Side-chain replacements in a minibinder against flavodoxin

The target was a flavodoxin from Eubacteriales: MEVKMKKLVVYYSLEGNTQLIAEAMAKAIGADILVLNPQNEMKSKGFSKYLWGGTQVMMKKLPLLQPLIHDATAYDLILIGTPVWAWTYAPPLGTFFSQVDLKDKQIGLFSCHGGQNGKTFEKMRQILDKNIFLGEIDFFEPLKNQKPEQVEKASKWAREIEVKASY

The starting design was a minibinder of 71 residues: SANDTMRAYIAELKSIMAKLDPDSEEDQKALMAFFAKVDKHKKDNNVDPSLIKEFKDIAEDYFRKEAGMNF

Modelled complex:
Amino acid sequence: MEVKMKKLVVYYSLEGNTQLIAEAMAKAIGADILVLNPQNEMKSKGFSKYLWGGTQVMMKKLPLLQPLIHDATAYDLILIGTPVWAWTYAPPLGTFFSQVDLKDKQIGLFSCHGGQNGKTFEKMRQILDKNIFLGEIDFFEPLKNQKPEQVEKASKWAREIEVKASY
Amino acid sequence: SANDTMRAYIAELKSIMAKLDPDSEEDQKALMAFFAKVDKHKKDNNVDPSLIKEFKDIAEDYFRKEAGMNF
Repeated sequence: MEVKMKKLVVYYSLEGNTQLIAEAMAKAIGADILVLNPQNEMKSKGFSKYLWGGTQVMMKKLPLLQPLIHDATAYDLILIGTPVWAWTYAPPLGTFFSQVDLKDKQIGLFSCHGGQNGKTFEKMRQILDKNIFLGEIDFFEPLKNQKPEQVEKASKWAREIEVKASY
Repeated sequence: SANDTMRAYIAELKSIMAKLDPDSEEDQKALMAFFAKVDKHKKDNNVDPSLIKEFKDIAEDYFRKEAGMNF
């Protein structure tokens, strides 16, 4: 009997851009989904989301997460997704990386940005440096821009990464 | 005087943001210390709300346009 590869998509999303992409990828390759849910999310605030999000990154905040419903260390292929906040990954990813020690996993990275990716993937590779990186892909504001085409792009890329992980 | 200080902070904000290196932890810490200083000034003094708004708008525009943020 052939042992089947276990696949996971891990992501954080505030307004749904990264969620859209993550769900398309998970559907395309039959992966489980791990949503990173901060215990204290931005709700109705007097501050702009840009100022709030930027300061969270620059202050190196590690927000507490709701309990993780999947043990990521039990998976073989892991796709990890983030919105870009202040040139890097969002703070909930930092908490995830601090709590879960991923080693010898096959990893794909994806991001959703407002026009540039900054050092997002470089910084993710640095903290996940004990793993095998299969590829990276970025998306420009997919809820607003060519949504069906960006969903298809996500699905196609996830299937390509799955093929790489099989070898 | 309180307003003159706030106008000086607006000018300083523009200078800091023009020179900020996104990869420099030192620059990021300096910006956060500067925001804390400005916040203390607003809290301790009677500053014209229009100057407070101007400061906020400049900072938010920078994060939106230069920092690539998406939600």

The site on the target combined a helical stretch, including F47, Y50, L51, G54 and M58, with loops bearing W85, A86, W87 and G114. The binder faced it with its second and third helices, the loop before helix 2, and its C-terminal tail. All structures and outcomes here were computed, not measured by experiment. Each design was made from the best one so far, the incumbent, and compared with it.

In the presence of M32F, in helix 2, predicted binding appeared enhanced. Methionine had lain against target T55, M58 and M59, while phenylalanine kept M58 and reached L51, G54 and A86. Glycine leaves a hollow on a helix surface, which a flat ring may cover well. The binder also shifted, bringing helix 3 against target F47. This design became the incumbent.

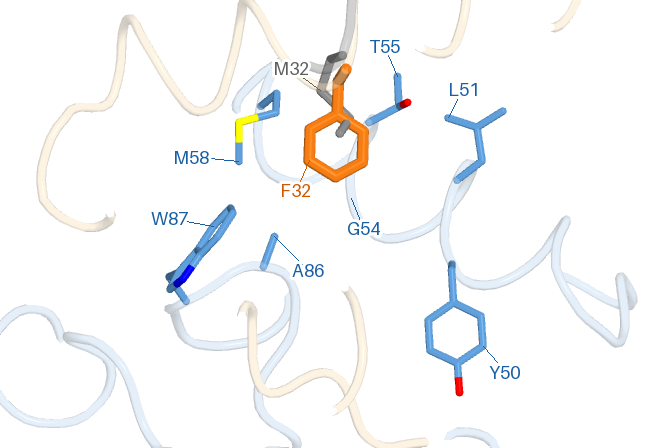
M32F near target L51, G54, M58 and A86, with the old binder laid onto the new pose, the old side chain gray, the new one orange and target residues blue. In every panel, a dashed line is a polar contact in that particular model; a bond that most other predictions lack is treated as absent in the text.

The L20Y variant, altered in the loop before helix 2, was predicted to perform worse than the incumbent. Both side chains rested against target W87, so the contacts did not explain the loss. Leucine stayed.

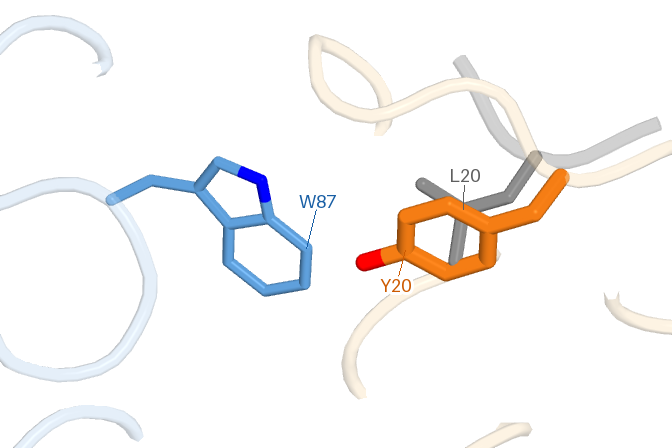
L20Y beside target W87.

Introducing F35L into helix 2 raised the binder's predicted affinity. Phenylalanine had pressed against target L51, whereas leucine only grazed it, and binder D39 now met L51 instead. The smaller hydrophobic side chain may have let the helix settle more comfortably. The replacement was carried forward.

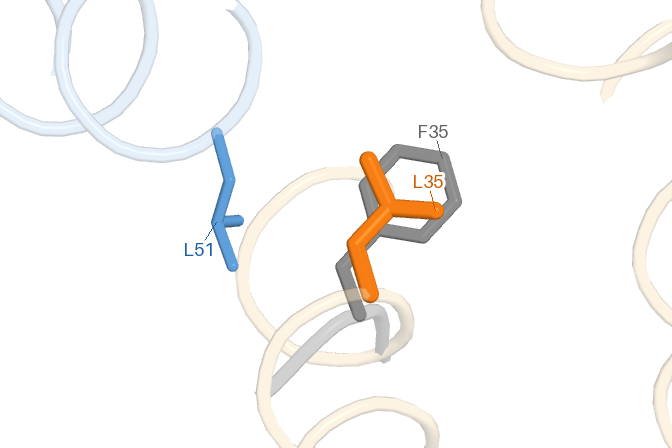
F35L beside target L51.

Modeling suggested that, with L31F in helix 2, the binder retained its affinity. Leucine and phenylalanine each made only glancing contact with target W87, so the ring apparently had little to add. The incumbent stood.

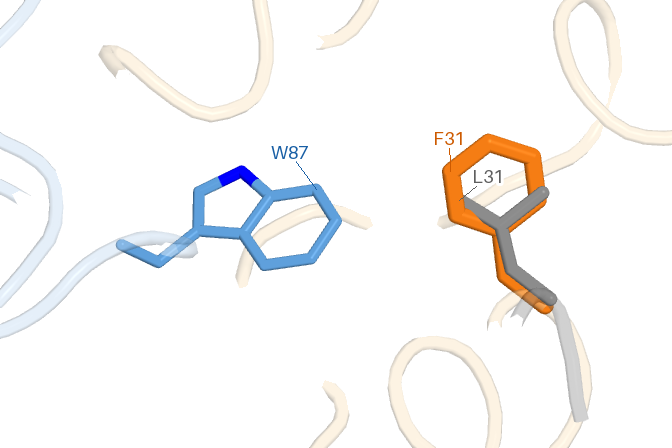
L31F near target W87.

Taken on its own, K42M appeared to favor binding in the model. This helix 2 lysine had no steady target contact, while methionine brushed F47. An uncharged, flexible chain may suit the edge of that aromatic ring, though so light a contact was thin evidence. K42M joined the incumbent.

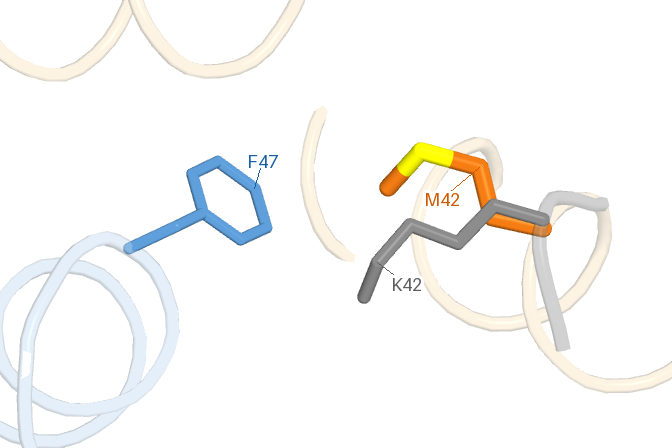
K42M near target F47.

With D39I, also in helix 2, predicted binding appeared diminished. Both residues lay against target F47 and L51, a seemingly good setting for isoleucine. However, binder F32 lost target A86 and binder F55 lost target F47, so the branched side chain may have disturbed the surrounding fit despite gains elsewhere. Aspartate was kept.

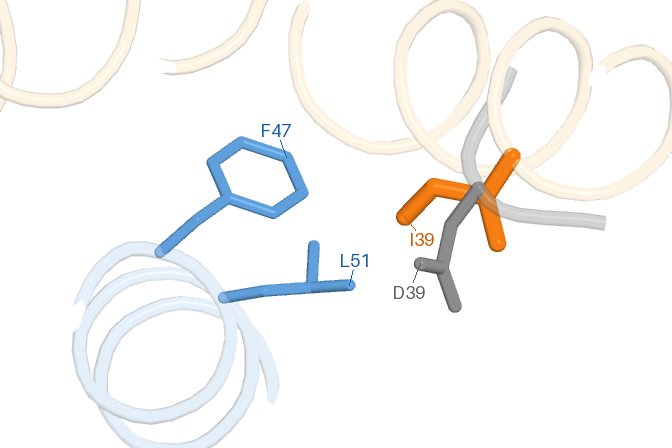
D39I with target F47 and L51.

The A59Y variant, in helix 3, performed far worse than the incumbent in the predictions. Alanine had sat snugly against target F47, but tyrosine only skimmed F47, Y50 and L51. Neighboring binder E60 also lost its contact with target G46 and its hydrogen bond to the F47 backbone. The ring was probably too large for the space, and it was dropped.

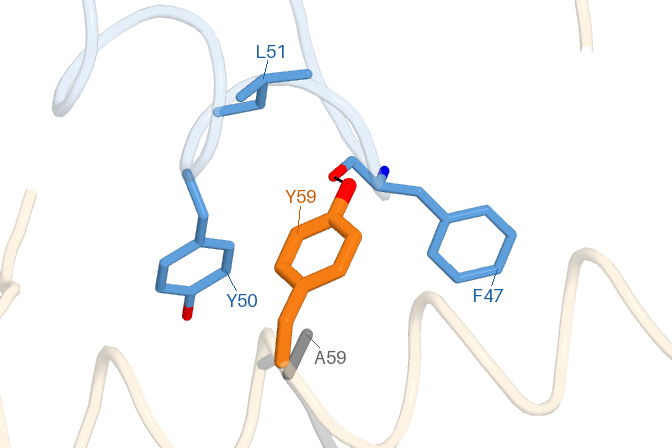
A59Y among target F47, Y50 and L51.

Introducing D23E into the loop before helix 2 left predicted affinity about the same. The longer glutamate kept the contact with target K119 and added a salt bridge to it. Exposed charge pairs often yield little because water competes for both partners, which may have applied here. The incumbent kept D23.

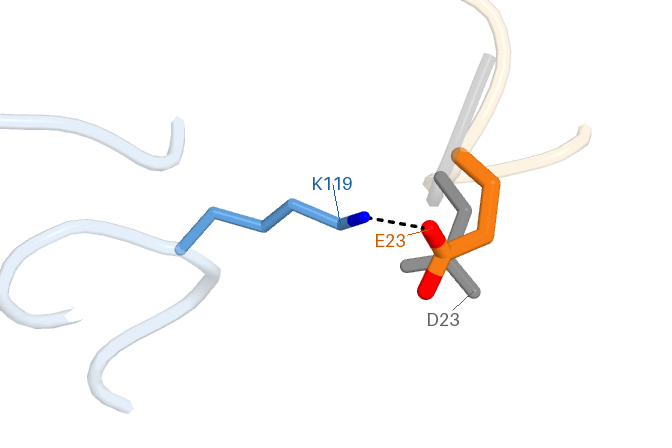
D23E beside target K119.

Modeling suggested that affinity held steady upon K65H, near the end of helix 3. Lysine and histidine both skirted target G114, G115 and Q116 without engaging them closely. The replacement was not adopted.

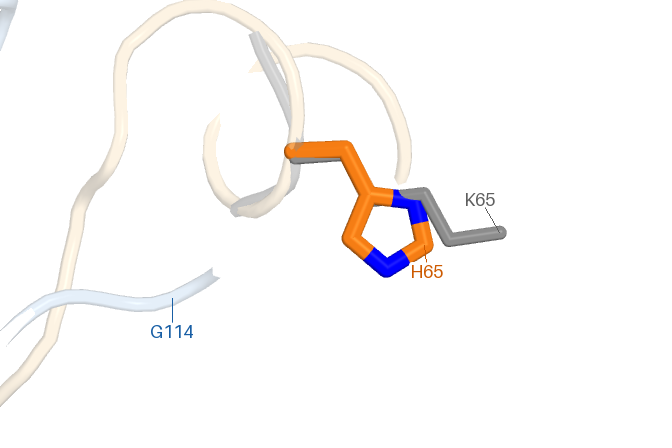
K65H near target G114.

By itself, L31V appeared neutral for predicted binding. Valine gave up leucine's faint contact with target W87. With both a larger and a smaller side chain tolerated, this helix 2 position seemed to contribute little, and leucine remained.

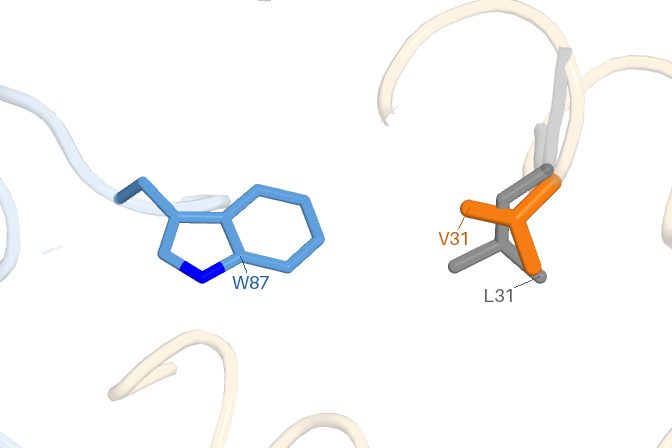
L31V near target W87.

In the presence of K29V in helix 2, together with K65E and A67T in helix 3, predicted binding appeared diminished. Valine kept lysine's contact with target M58, and glutamate retained only a light touch on Q116. Threonine preserved alanine's packing and backbone hydrogen bond with target W87 and added contact with A86. No single replacement could be blamed, and all were set aside.

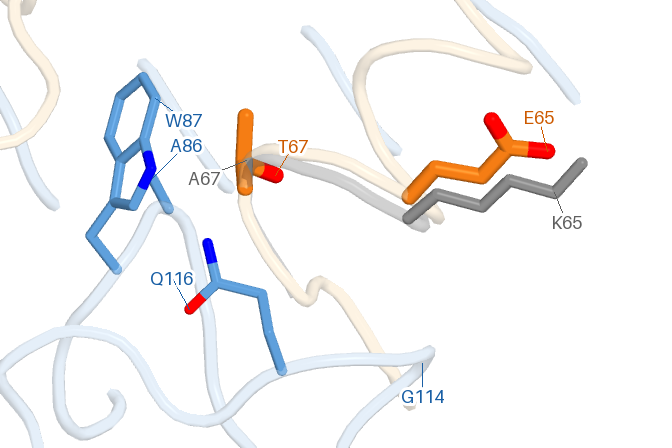
A67T and K65E with target A86, W87, G114 and Q116.

The A67L variant was predicted to perform worse than the incumbent. Alanine had nestled against target W87, with a hydrogen bond joining their backbones. Leucine lost that bond and only grazed V84 and W87, while binder L20, Q28 and Y62 also lost W87. Binder P22 and D23 picked up contacts with it, suggesting that the added bulk rearranged the fit around the tryptophan. Alanine stayed.

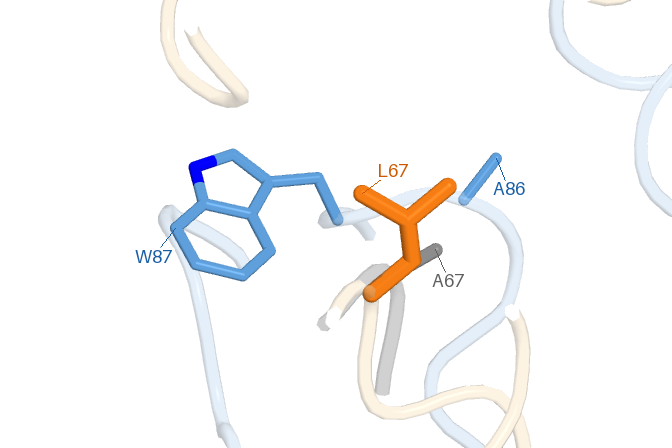
A67L beside target A86 and W87.

Introducing F32Y lowered the binder's predicted affinity. Tyrosine met the same target residues as phenylalanine: L51, G54, M58 and A86. The contacts thus gave no explanation, though burying a hydroxyl in this nonpolar patch may have been costly. Phenylalanine was retained.

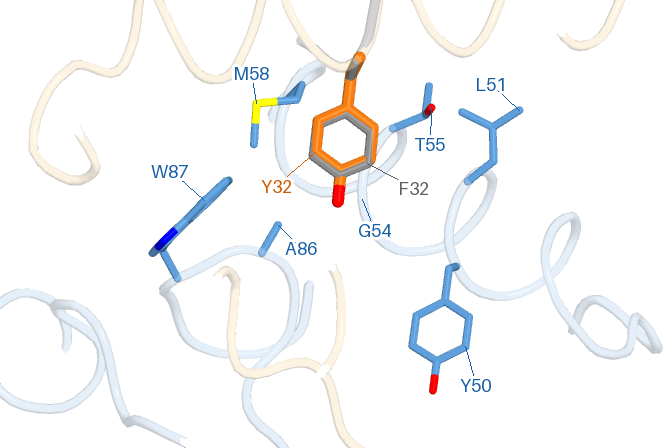
F32Y among target L51, G54, M58 and A86.

Modeling suggested that, upon G68L at the start of the tail, the binder lost a great deal of affinity. Glycine's backbone had hydrogen-bonded to that of target G114. Leucine bonded to the A86 backbone instead and leaned on A86 and W87, while binder L20, D23 and F32 each lost a contact. Glycine probably allowed a close turn that leucine could not follow, and the incumbent stood.

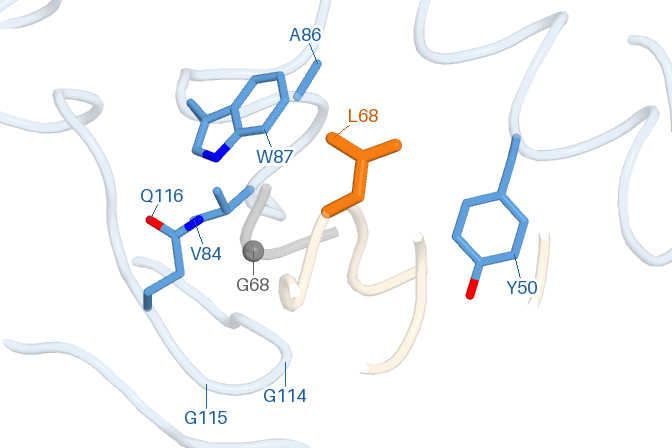
G68L with target A86, W87 and G114.

Taken together, A11E and K19N in helix 1 and F63L in helix 3 appeared to favor binding in the model. Neither helix 1 position had a steady target contact before or after. Phenylalanine at 63 had touched target F47 and Y50; leucine kept only Y50, which binder R64 now also reached. F63L was the only replacement at the interface, but its effect was never isolated. All three entered the incumbent.

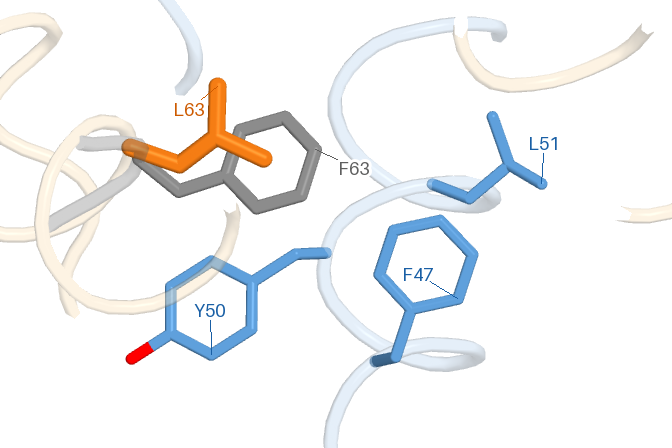
F63L with target F47, Y50 and L51.

With L35E in helix 2, predicted binding appeared sharply diminished. Leucine by now rested against target F47, whereas the glutamate design could not be placed reliably on the target. A charge in this hydrophobic region was a plausible cause, although there were no trustworthy new contacts to inspect. Leucine was kept.

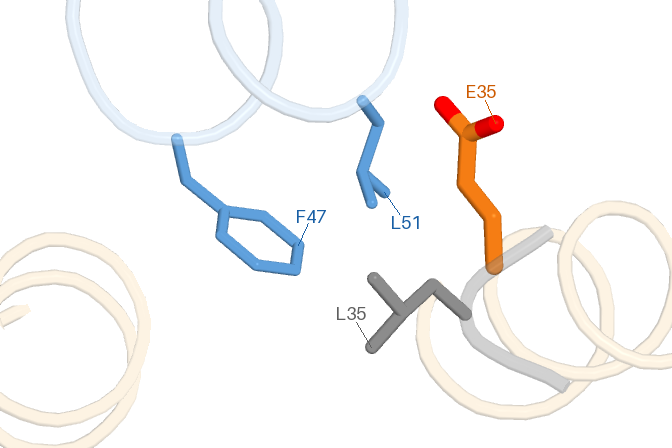
L35E near target F47 and L51.

The E60L variant, in helix 3, performed on par with the incumbent in the predictions. Leucine kept glutamate's contacts with target F47 and Y50 but lost G46 and the hydrogen bond to the F47 backbone. Nonpolar contact may have made up for the missing bond. E60 remained.

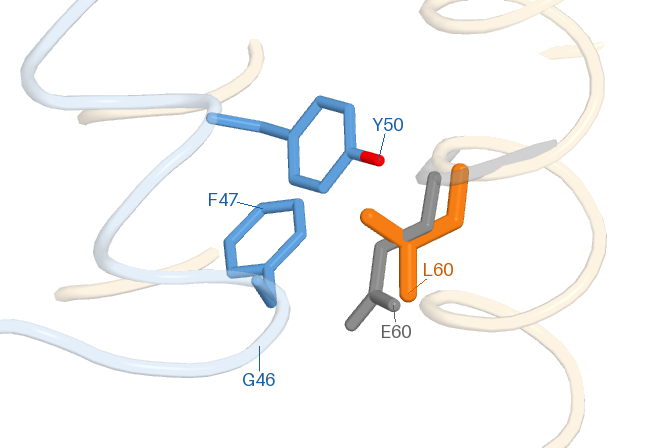
E60L with target G46, F47 and Y50.

Introducing K56E into helix 3 preserved predicted affinity. Both residues lay against target F47, perhaps through the carbon portions of their side chains, which would explain the indifference to charge. The incumbent was unchanged.

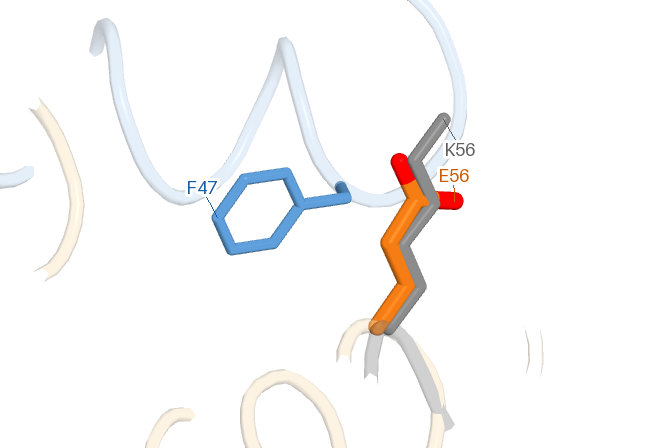
K56E beside target F47.

Modeling suggested that the binder lost affinity upon F32Q. Glutamine still met target G54 and M58 but no longer reached A86. A flexible, polar side chain probably covered this patch less well than phenylalanine, which stayed.

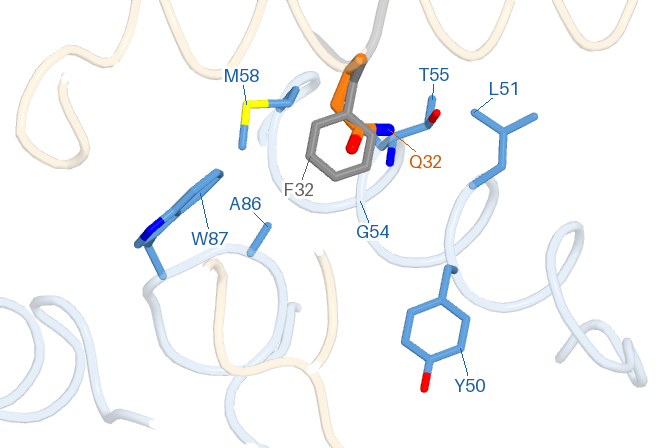
F32Q among target G54, M58 and A86.

The best design overall carried A11E, K19N, M32F, F35L, K42M and F63L. It was predicted to bind far better than the start, with a confidently modeled interface.

Its sequence was: SANDTMRAYIEELKSIMANLDPDSEEDQKALFAFLAKVDKHMKDNNVDPSLIKEFKDIAEDYLRKEAGMNF

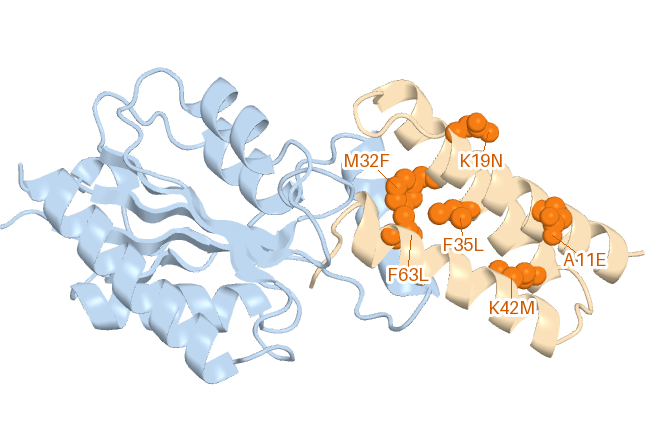
The final complex, with the target pale blue, the binder pale orange and side chains that differ from the start as orange spheres.

The predictions favored a binder that covered the target's helical stretch with nonpolar side chains of suitable size. At binder position 32, over target G54, M58 and A86, phenylalanine beat methionine, tyrosine and glutamine. Around target F47, the preferred binder residues were leucine at 35, methionine at 42 and a small alanine at 59, although aspartate outdid isoleucine at 39. Leucine at 63, against target Y50, was favored as part of a group.

Along the target's loops, the predictions favored binder L20 against W87, and small residues at 67 and 68 whose backbones bonded to target W87 and G114. Binder M69, N70 and F71 made extensive contacts around target W85 but were never varied, while positions 23, 31, 56, 60 and 65 tolerated the single replacements tried. The changes to avoid, by these predictions, were bulk at 59, 67 or 68, a polar group at 32 and a negative charge at 35.